Q: A lysine sits on a helix of the target, close to a leucine and two methionines, placing a charge beside a greasy patch. What does an antibody Fv need at such a site?

The target is the bacterial Activator of Hsp90 ATPase homologue 1/2-like C-terminal domain-containing protein: MPSHALRHVVNITGDAAKVHGALTTLEGLKGWTMAEVSGKGGVGSQWTLKYPSGPTFVWEVTAQDDHKVAWKCASGPGDSAGTTVTFDLGKTPHGRVQIAFSHAGWPHQQGNFDKCNALWGMMLHHLRSYVEKGKVAPAYS

The starting Fv is: VH: QVQLVQSGAEVKKPGASVKVSCKAFGYNILFSAIHWVRQAPGQGLEWVGWIFNASGYTNYAQKFQGRVTMTRDTSISTAYMELSRLRSDDTAVYYCAREQFGDGYFDIWGQGTMVTVSS VL: DIQMTQSPSSVSASVGDRVTIACRASESVYSKLNWYQQRPGKAPQLLIYAASNLQSGVPSRFSGSGSGTDFTLTINSLQPEDFATYYCQQFFSSYLTFGGGTKLEIK

In silico complex, binder last:
């Protein structure tokens, strides 16, 4: 049963705890995802990310430790439901925080896969700006 | 009310370029794609390509690769399609159409822009 | 590219009739198939998405069925405003394609 993944690597200058907080807290997610965010956080909880005039994703948190944050899509547009997102946190040789990102479990690489690939690339750029510069990604309205 | 409003009709000579605009009202275009679809007189619908407004990423039909460029300016909620090296068989009504993130269907269409290519 | 073949290319019918329009894909598109209506001089409008889902505001006399390669649009109890051209469109491929259209004319 073939499945597909999109992948990104982003390197962030800053405190690993701040990167982890950006991925695991309501304030953090509001800072870089460009979504209206609700949820409590923690394994077993759900984050709801509502994009103005856009999609709504519901992400169940499936893993959250010092080196890994993982979500499963409980609800989303197109083929998104049932897919999984993983942020694997490590270090570069120069001491920057490295996130190895994947969004996996896609039935094929057409349609929503391409748009999610583009969206994740943009959002991970905002994550870096949020952590490094405190810059909140603006809500588009 | 959600709507897409396109620029006016154009008359062009073979070899020229045309740039059609598509302005969105009543919704946030960032997390949608704009597709371009054309229809030659008396003919069916032909998909040209899409742009995902958030990233600017594009996907073009193979027939138009190298001749079409799709862009957007999110600050004014406007998408553009530019078609170069025009020839008479590019004469068509060009529509823009909205696909909300990954839905796969076009729920809102612009009114169409007639582009006429004649010598 | 996935070729979409519509049949018939045109059909004449009377108000109150039941009309079916077929769409065939050259390879499976699963349920990733939409139907649009285009009235003369107007932009297309969405009727049915993902094979069988009725778009909001579309009368219940319209319905879609099928999966894989063979799809049908059905109009029950044809009304005067239903005389238009109908297009199917697959969205399984990265390269979207439309059928050639079916013109529904009043008899």
């Amino acid at each position: 049963m073939p499945s597909h993944a999109l992948r990104h690597v982003v390197n962030i200058t800053g405190d690993a705890a701040k990167v982890h907080g950006a991925l695991t807290t309501l304030e953090g997610l509001k800072g870089w995802t460009m979504a209206e965010v609700s949820g409590k956080g923690g394994v077993g909880s759900q984050w709801t990310l509502k994009y103005p005039s856009g999609p709504t994703f519901v992400w169940e948190v499936t893993a959250q430790d010092d080196h890994k944050v993982a979500w499963k899509c409980a609800s989303g547009p197109g083929d998104s439901a049932g897919t999984t997102v993983t942020f694997d946190l490590g270090k570069t040789p120069h001491g920057r925080v490295q996130i190895a990102f994947s969004h996996a479990g896609w039935p094929h690489q057409q349609g929503n896969f391409d748009k999610c690939n583009a969206l994740w690339g943009m959002m991970l750029h905002h994550l870096r700006s949020y952590v490094e510069k405190g810059k909140v990604a603006p809500a588009y309205s | 009310q959600v709507q897409l409003v396109q620029s006016g009709a154009e008359v062009k000579k073979p070899g020229a370029s045309v740039k059609v605009s598509c302005k969105a009202f009543g919704y946030n275009i960032l997390f949608s794609a704009i597709h371009w679809v054309r229809q030659a007189p008396g003919q069916g619908l032909e998909w040209v390509g899409w742009i995902f407004n958030a990233s600017g990423y594009t996907n073009y039909a193979q027939k138009f690769q190298g001749r079409v460029t799709m862009t957007r300016d999110t600050s004014i909620s406007t998408a553009y399609m530019e078609l170069s090296r025009l020839r008479s068989d590019d004469t068509a009504v060009y529509y823009c159409a909205r696909e909300q993130f990954g839905d796969g269907y076009f729920d809102i269409w612009g009114q169409g822009t007639m582009v006429t290519v004649s010598s | 590219d996935i070729q979409m073949t519509q049949s018939p290319s045109s059909v004449s019918a009377s108000v109150g009739d039941r009309v079916t329009i077929a769409c065939r894909a050259s390879e499976s598109v699963y349920s990733k198939l939409n139907w649009y209506q285009q009235r003369p001089g107007k932009a297309p409008q969405l009727l049915i998405y993902a094979a069988s889902n009725l778009q909001s505001g579309v009368p219940s006399r319209f319905s879609g069925s099928g999966s894989g390669t063979d799809f049908t649009l059905t109009i029950n109890s044809l009304q005067p405003e239903d005389f238009a051209t109908y297009y199917c469109q697959q969205f399984f491929s990265s390269y979207l394609t439309f059928g050639g259209g079916t013109k529904l004319e009043i008899k």

A: We can compare mutants, though every structure, and every verdict on whether binding rises, falls or holds, is computed rather than measured. Numbering runs sequentially along each chain. Antibody residues are marked heavy or light, and unmarked residues are the target's.

Q: What do heavy L30I and heavy S32T do together in CDR-H1?

A: The start has no reliable pose, so the old contacts are unknown. The mutant is predicted to bind better and becomes the current lead. Heavy I30 rests against Y140, and heavy T32 grazes S53. Both are beta-branched, which may steady the loop, but neither can be credited alone.

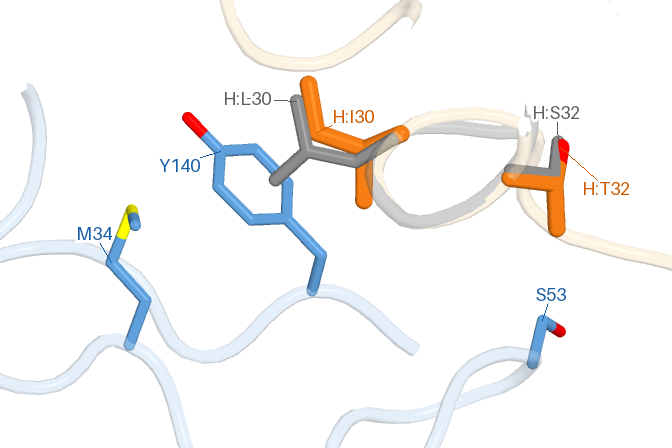
Heavy L30I and heavy S32T near M34, S53 and Y140, with old side chains gray, new ones orange and target residues blue. The close-ups each come from a single predicted structure, whose polar contacts are dashed; the description keeps to bonds found in a majority of the models.

Q: Heavy F52 in CDR-H2 lies against K115, A118 and L119, while heavy G102 in CDR-H3 skims G78, N112 and K115. What about heavy F52D with heavy G102N?

A: The calculation strongly disfavors them and finds no dependable pose. Aspartate probably suits that nonpolar surface poorly, and the glycine's position may lack room for a side chain.

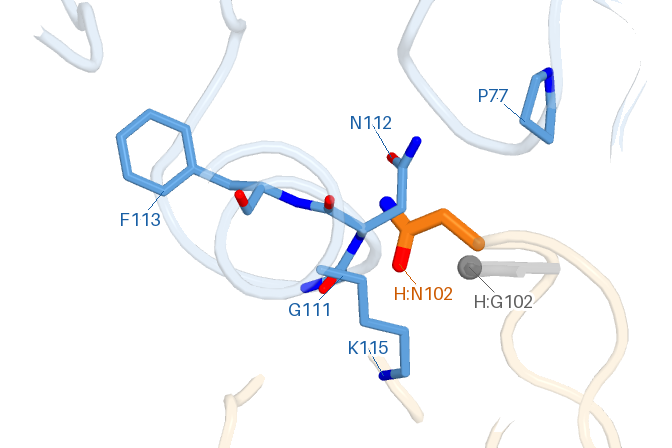
Heavy G102N, laid onto the current lead's pose, with P77, G111, N112, F113 and K115.

Q: Heavy F31 contacts M34, Y51, L119 and Y140, and heavy F101 contacts P55, F57, P77, K115, C116 and L119. How do heavy F31W and heavy F101Y fare?

A: They are predicted to be harmless, but bring no gain and are not kept. Heavy W31 trades M34 for S53, G54 and P55, while heavy Y101 keeps only P55, F57 and P77. Other contacts shift too, and gains may simply offset losses.

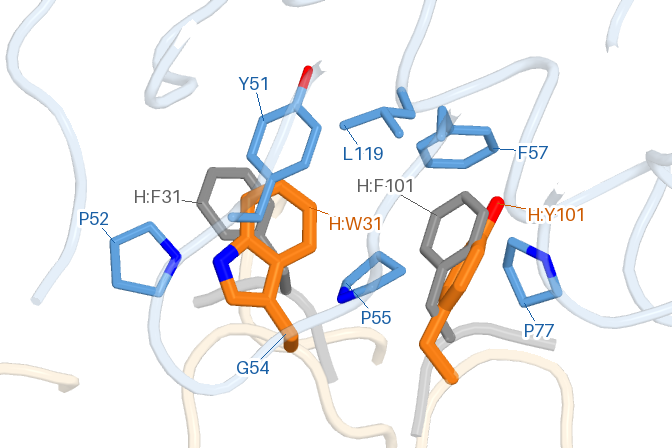
Heavy F31W and heavy F101Y with Y51, P52, G54, P55, F57, P77 and L119.

Q: Heavy S55 only brushes A118 and M122. What does heavy S55I do?

A: Predicted binding is about the same, so the current lead stays. Isoleucine settles against both residues, but the extra nonpolar contact apparently adds little.

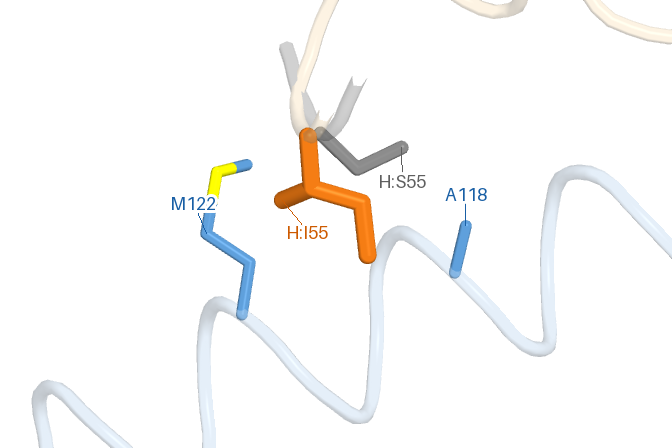
Heavy S55I beside A118 and M122.

Q: Heavy N28 makes hydrogen bonds to S53 and the backbone of S141, and heavy G102 still skims G78, N112 and K115. What of heavy N28W with heavy G102H?

A: This mutant is predicted to bind far worse and cannot be placed with confidence. Lost hydrogen bonds or crowding at the glycine's position could be responsible.

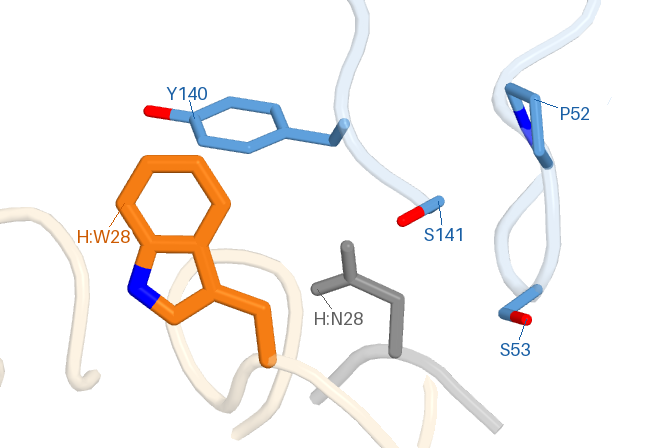
Heavy N28W with P52, S53, Y140 and S141.

Q: Heavy D103 lightly touches P77 and G78. Suppose heavy D103I is paired with heavy S55F, at the serine beside A118 and M122?

A: The pair is predicted to be very harmful, leaving no trustworthy pose. A ring may not fit where isoleucine does, or the aspartate's replacement may be the trouble.

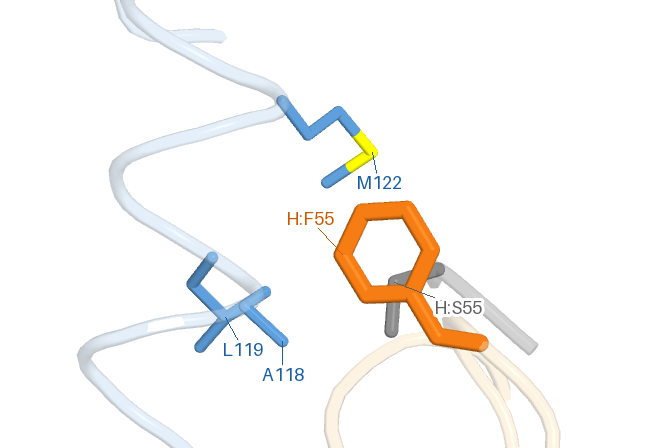
Heavy S55F with A118, L119 and M122.

Q: In CDR-L3, light S94 just reaches Q109, Q110 and D114. How does light S94N compare?

A: It is favored by the calculation and joins the current lead. Light N94 lies against Q110, hydrogen bonds to it through both side chain and backbone, and also bonds to the backbone of Q109. Light K32 loses contact with H108. The longer amide seems to reach polar partners that serine cannot.

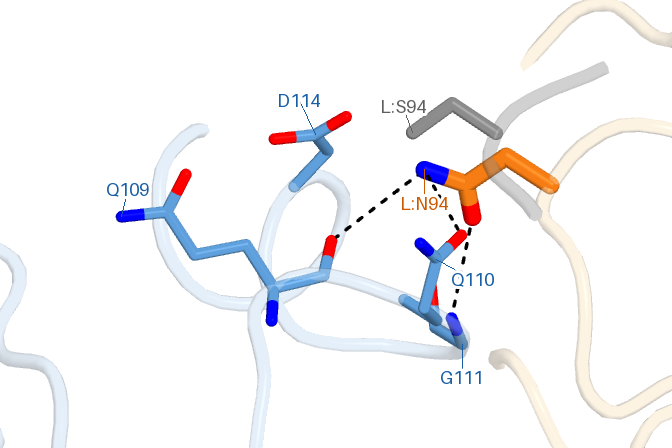
Light S94N with Q109, Q110, G111 and D114.

Q: Light N94T replaces that partner of Q109 and Q110, and heavy Y105H changes a residue with no lasting target contact. What happens with both?

A: The mutant is predicted to bind worse. Light T94 merely grazes Q110, and heavy H105 still has no steady partner. The missing hydrogen bonds are a plausible cause, though the heavy edit could act indirectly.

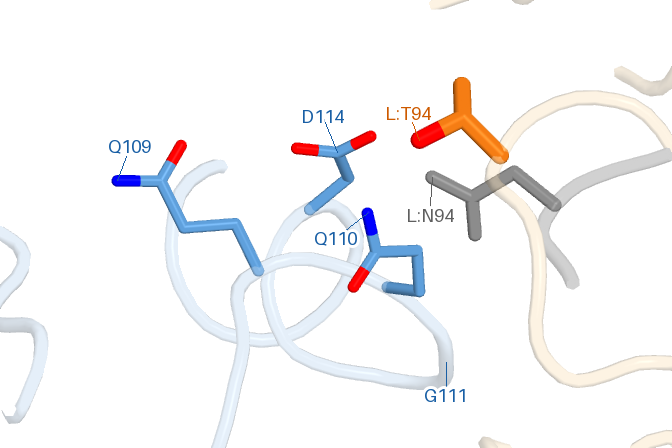
Light N94T with Q109, Q110, G111 and D114.

Q: And heavy D103S alone, where the aspartate brushes P77 and G78?

A: It is strongly disfavored by the calculation, with no reliable pose. The aspartate's faint contacts do not explain so large a loss.

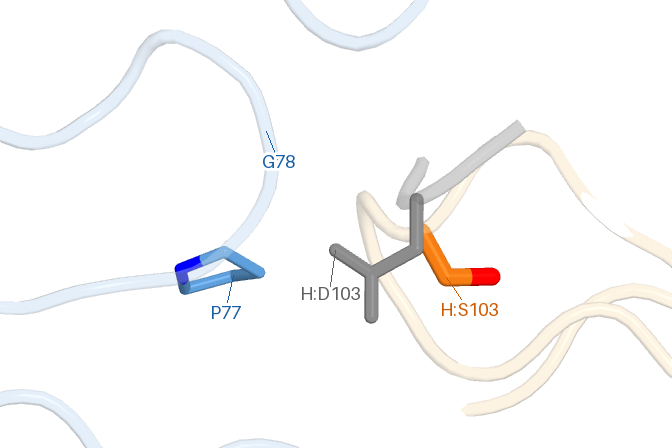
Heavy D103S beside P77 and G78.

Q: Heavy F52 now rests on K115 and A118, and heavy F101 spans P55, F57, P77, K115, C116 and L119. What follows from heavy F52Q with heavy F101M?

A: Predicted binding is far worse, and the pose becomes uncertain. Flexible chains may be poor substitutes for flat rings here, although the two effects cannot be separated.

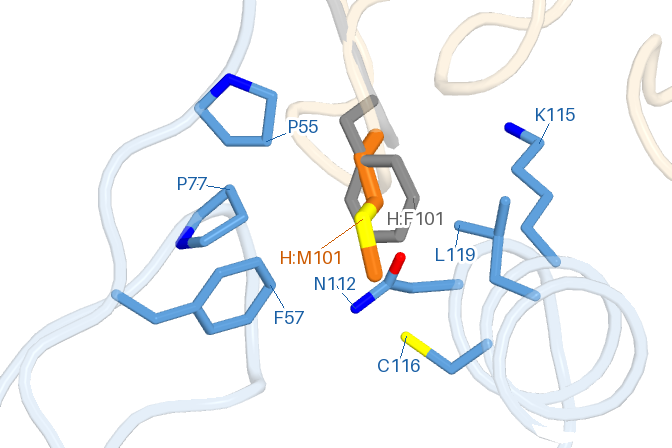
Heavy F101M with P55, F57, P77, N112, K115, C116 and L119.

Q: Heavy F52Y adds a hydroxyl to the ring against K115 and A118. What is the verdict?

A: It is predicted to be very harmful by itself, and no convincing pose emerges. Perhaps the hydroxyl finds neither room nor a partner. A need for a nonpolar side chain would also fit the aspartate and glutamine mutants.

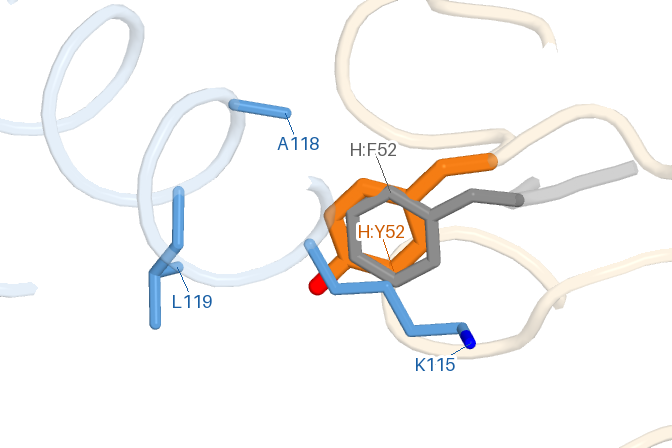
Heavy F52Y with K115, A118 and L119.

Q: What about heavy D103Y, at the aspartate skimming P77 and G78?

A: That edit is predicted to be helpful and is carried forward. Heavy Y103 lies against P55 and P77 and hydrogen bonds to the backbone of T56. Aromatic rings pair well with prolines, which may give tyrosine a hold that serine and isoleucine lack. Elsewhere, heavy F31 gains M122 and heavy T32 and heavy Q100 settle on S53, while heavy N28 loses its bond to S53 and heavy F52 leaves K115 and A118.

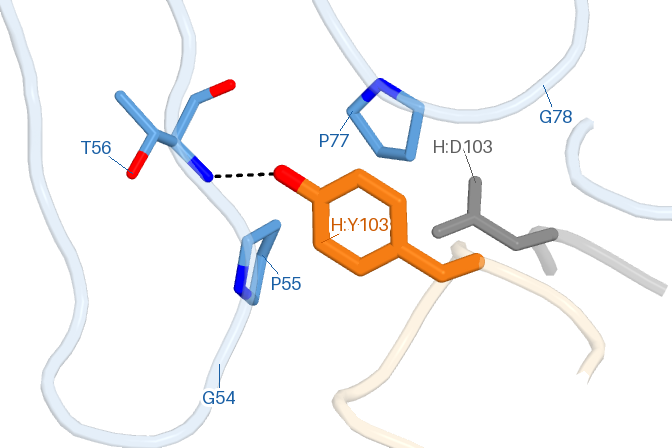
Heavy D103Y with G54, P55, T56, P77 and G78.

Q: Heavy I30 touches Y140, and heavy G104 has no steady partner. How do heavy I30L and heavy G104N fare?

A: The mutant is predicted to bind far better and becomes the current lead. The restored leucine keeps Y140, while heavy N104 hydrogen bonds to N112 and K115. Heavy Y27 gains S53 and heavy F31 gains M123, though light F92 loses a backbone bond with G111. The asparagine's bonds are the likelier explanation, but no mutant isolates heavy G104N.

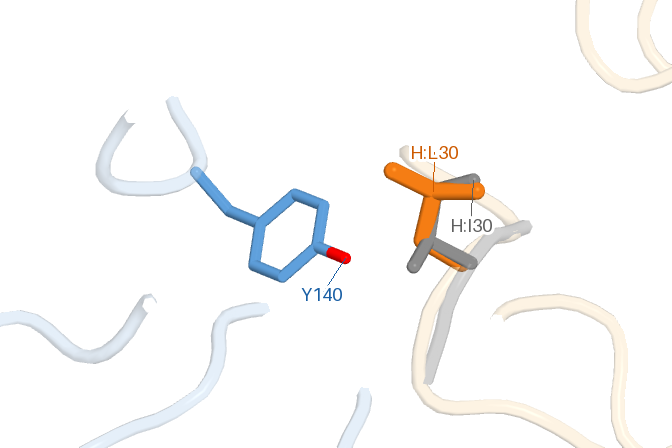
Heavy I30L beside Y140.

Q: Heavy N28 now leans on Y140, and light N94 bonds to Q110, G111 and D114. What of heavy N28S with light N94T?

A: The calculation disfavors the pair. Heavy S28 only brushes P52 and S53, and light T94 bonds to Q110 alone. Either side chain may have too little reach.

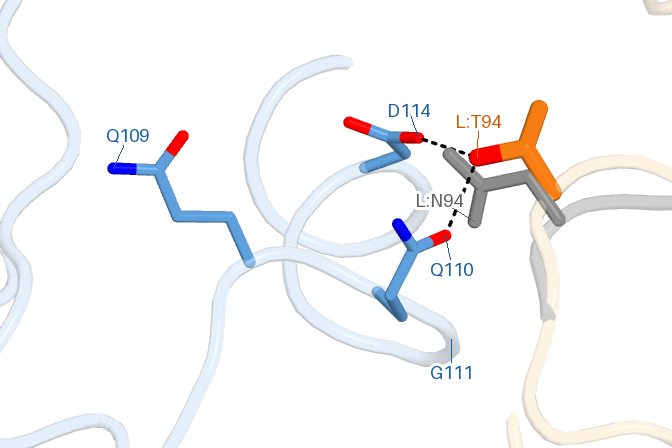
Light N94T near Q109, Q110, G111 and D114.

Q: Heavy N104 bonds to N112 and K115. What does heavy N104E do?

A: It is predicted to be harmful. Glutamate keeps a bond to N112 but loses K115 and comes close to D79, so repulsion between the acids is a likely cause. Heavy Y103 also loses its bond to T56, and heavy F52 its contact with M122.

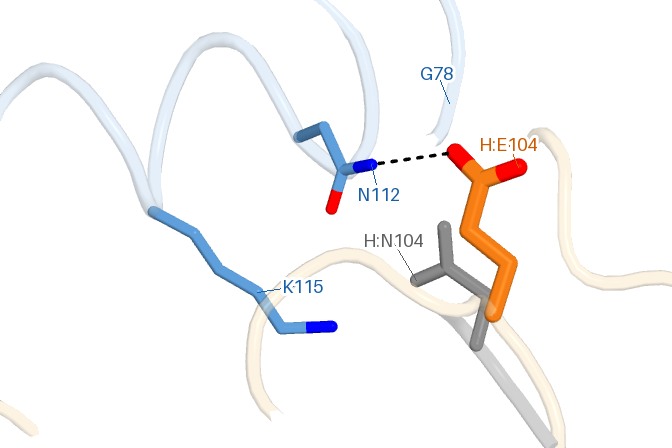
Heavy N104E with G78, N112 and K115.

Q: Light K32 forms a salt bridge with D79, and light N94 engages Q110, G111 and D114. How about light K32N with light N94K?

A: This mutant is predicted to bind worse. Light N32 has no lasting contact. Light K94 keeps a backbone bond to Q110 and forms a salt bridge with D114, but loses G111, which light F92 regains. The new charge pair apparently fails to repay the losses.

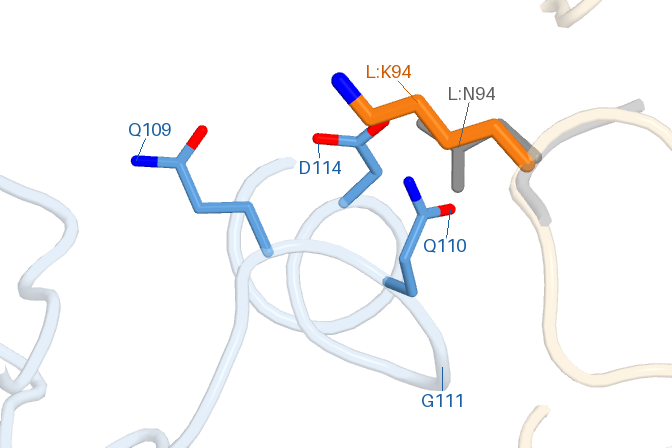
Light N94K with Q109, Q110, G111 and D114.

Q: Which design ranks highest overall?

A: The current lead, which differs from the start by heavy S32T, heavy D103Y, heavy G104N and light S94N. It is predicted to bind far better than the start, with a confidently modelled interface.

Its sequence is: VH: QVQLVQSGAEVKKPGASVKVSCKAFGYNILFTAIHWVRQAPGQGLEWVGWIFNASGYTNYAQKFQGRVTMTRDTSISTAYMELSRLRSDDTAVYYCAREQFGYNYFDIWGQGTMVTVSS VL: DIQMTQSPSSVSASVGDRVTIACRASESVYSKLNWYQQRPGKAPQLLIYAASNLQSGVPSRFSGSGSGTDFTLTINSLQPEDFATYYCQQFFSNYLTFGGGTKLEIK

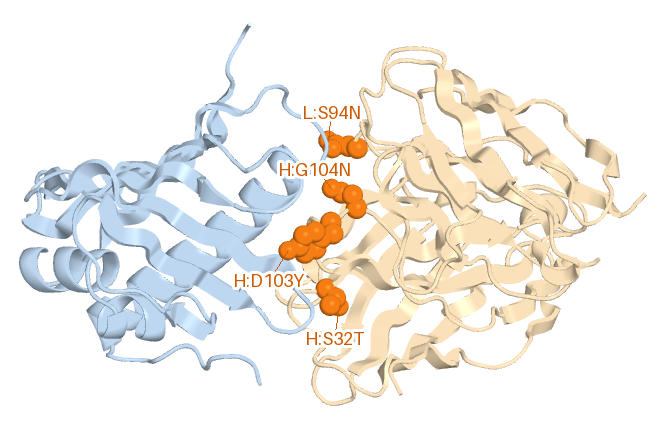
The whole final complex, with the target pale blue, the binder pale orange and side chains that differ from the start as orange spheres.

Q: So what does this target want from a binder?

A: The predictions favor nonpolar rings at heavy F31 and heavy F52 against L119 and M122, and a tyrosine at heavy 103 against P55 and P77. K115 is flanked by heavy W50 and heavy F101, forms a salt bridge with heavy E99, and bonds to heavy N104. Neutral amides are favored at heavy 104 and at light 94, beside Q110, G111 and D114, while light K32 supplies a positive partner for D79.

They argue against tyrosine at heavy 52, serine at heavy 103 and an acid at heavy 104. Larger residues at heavy 102 and threonine at light 94 also look risky, though that evidence comes only from paired edits.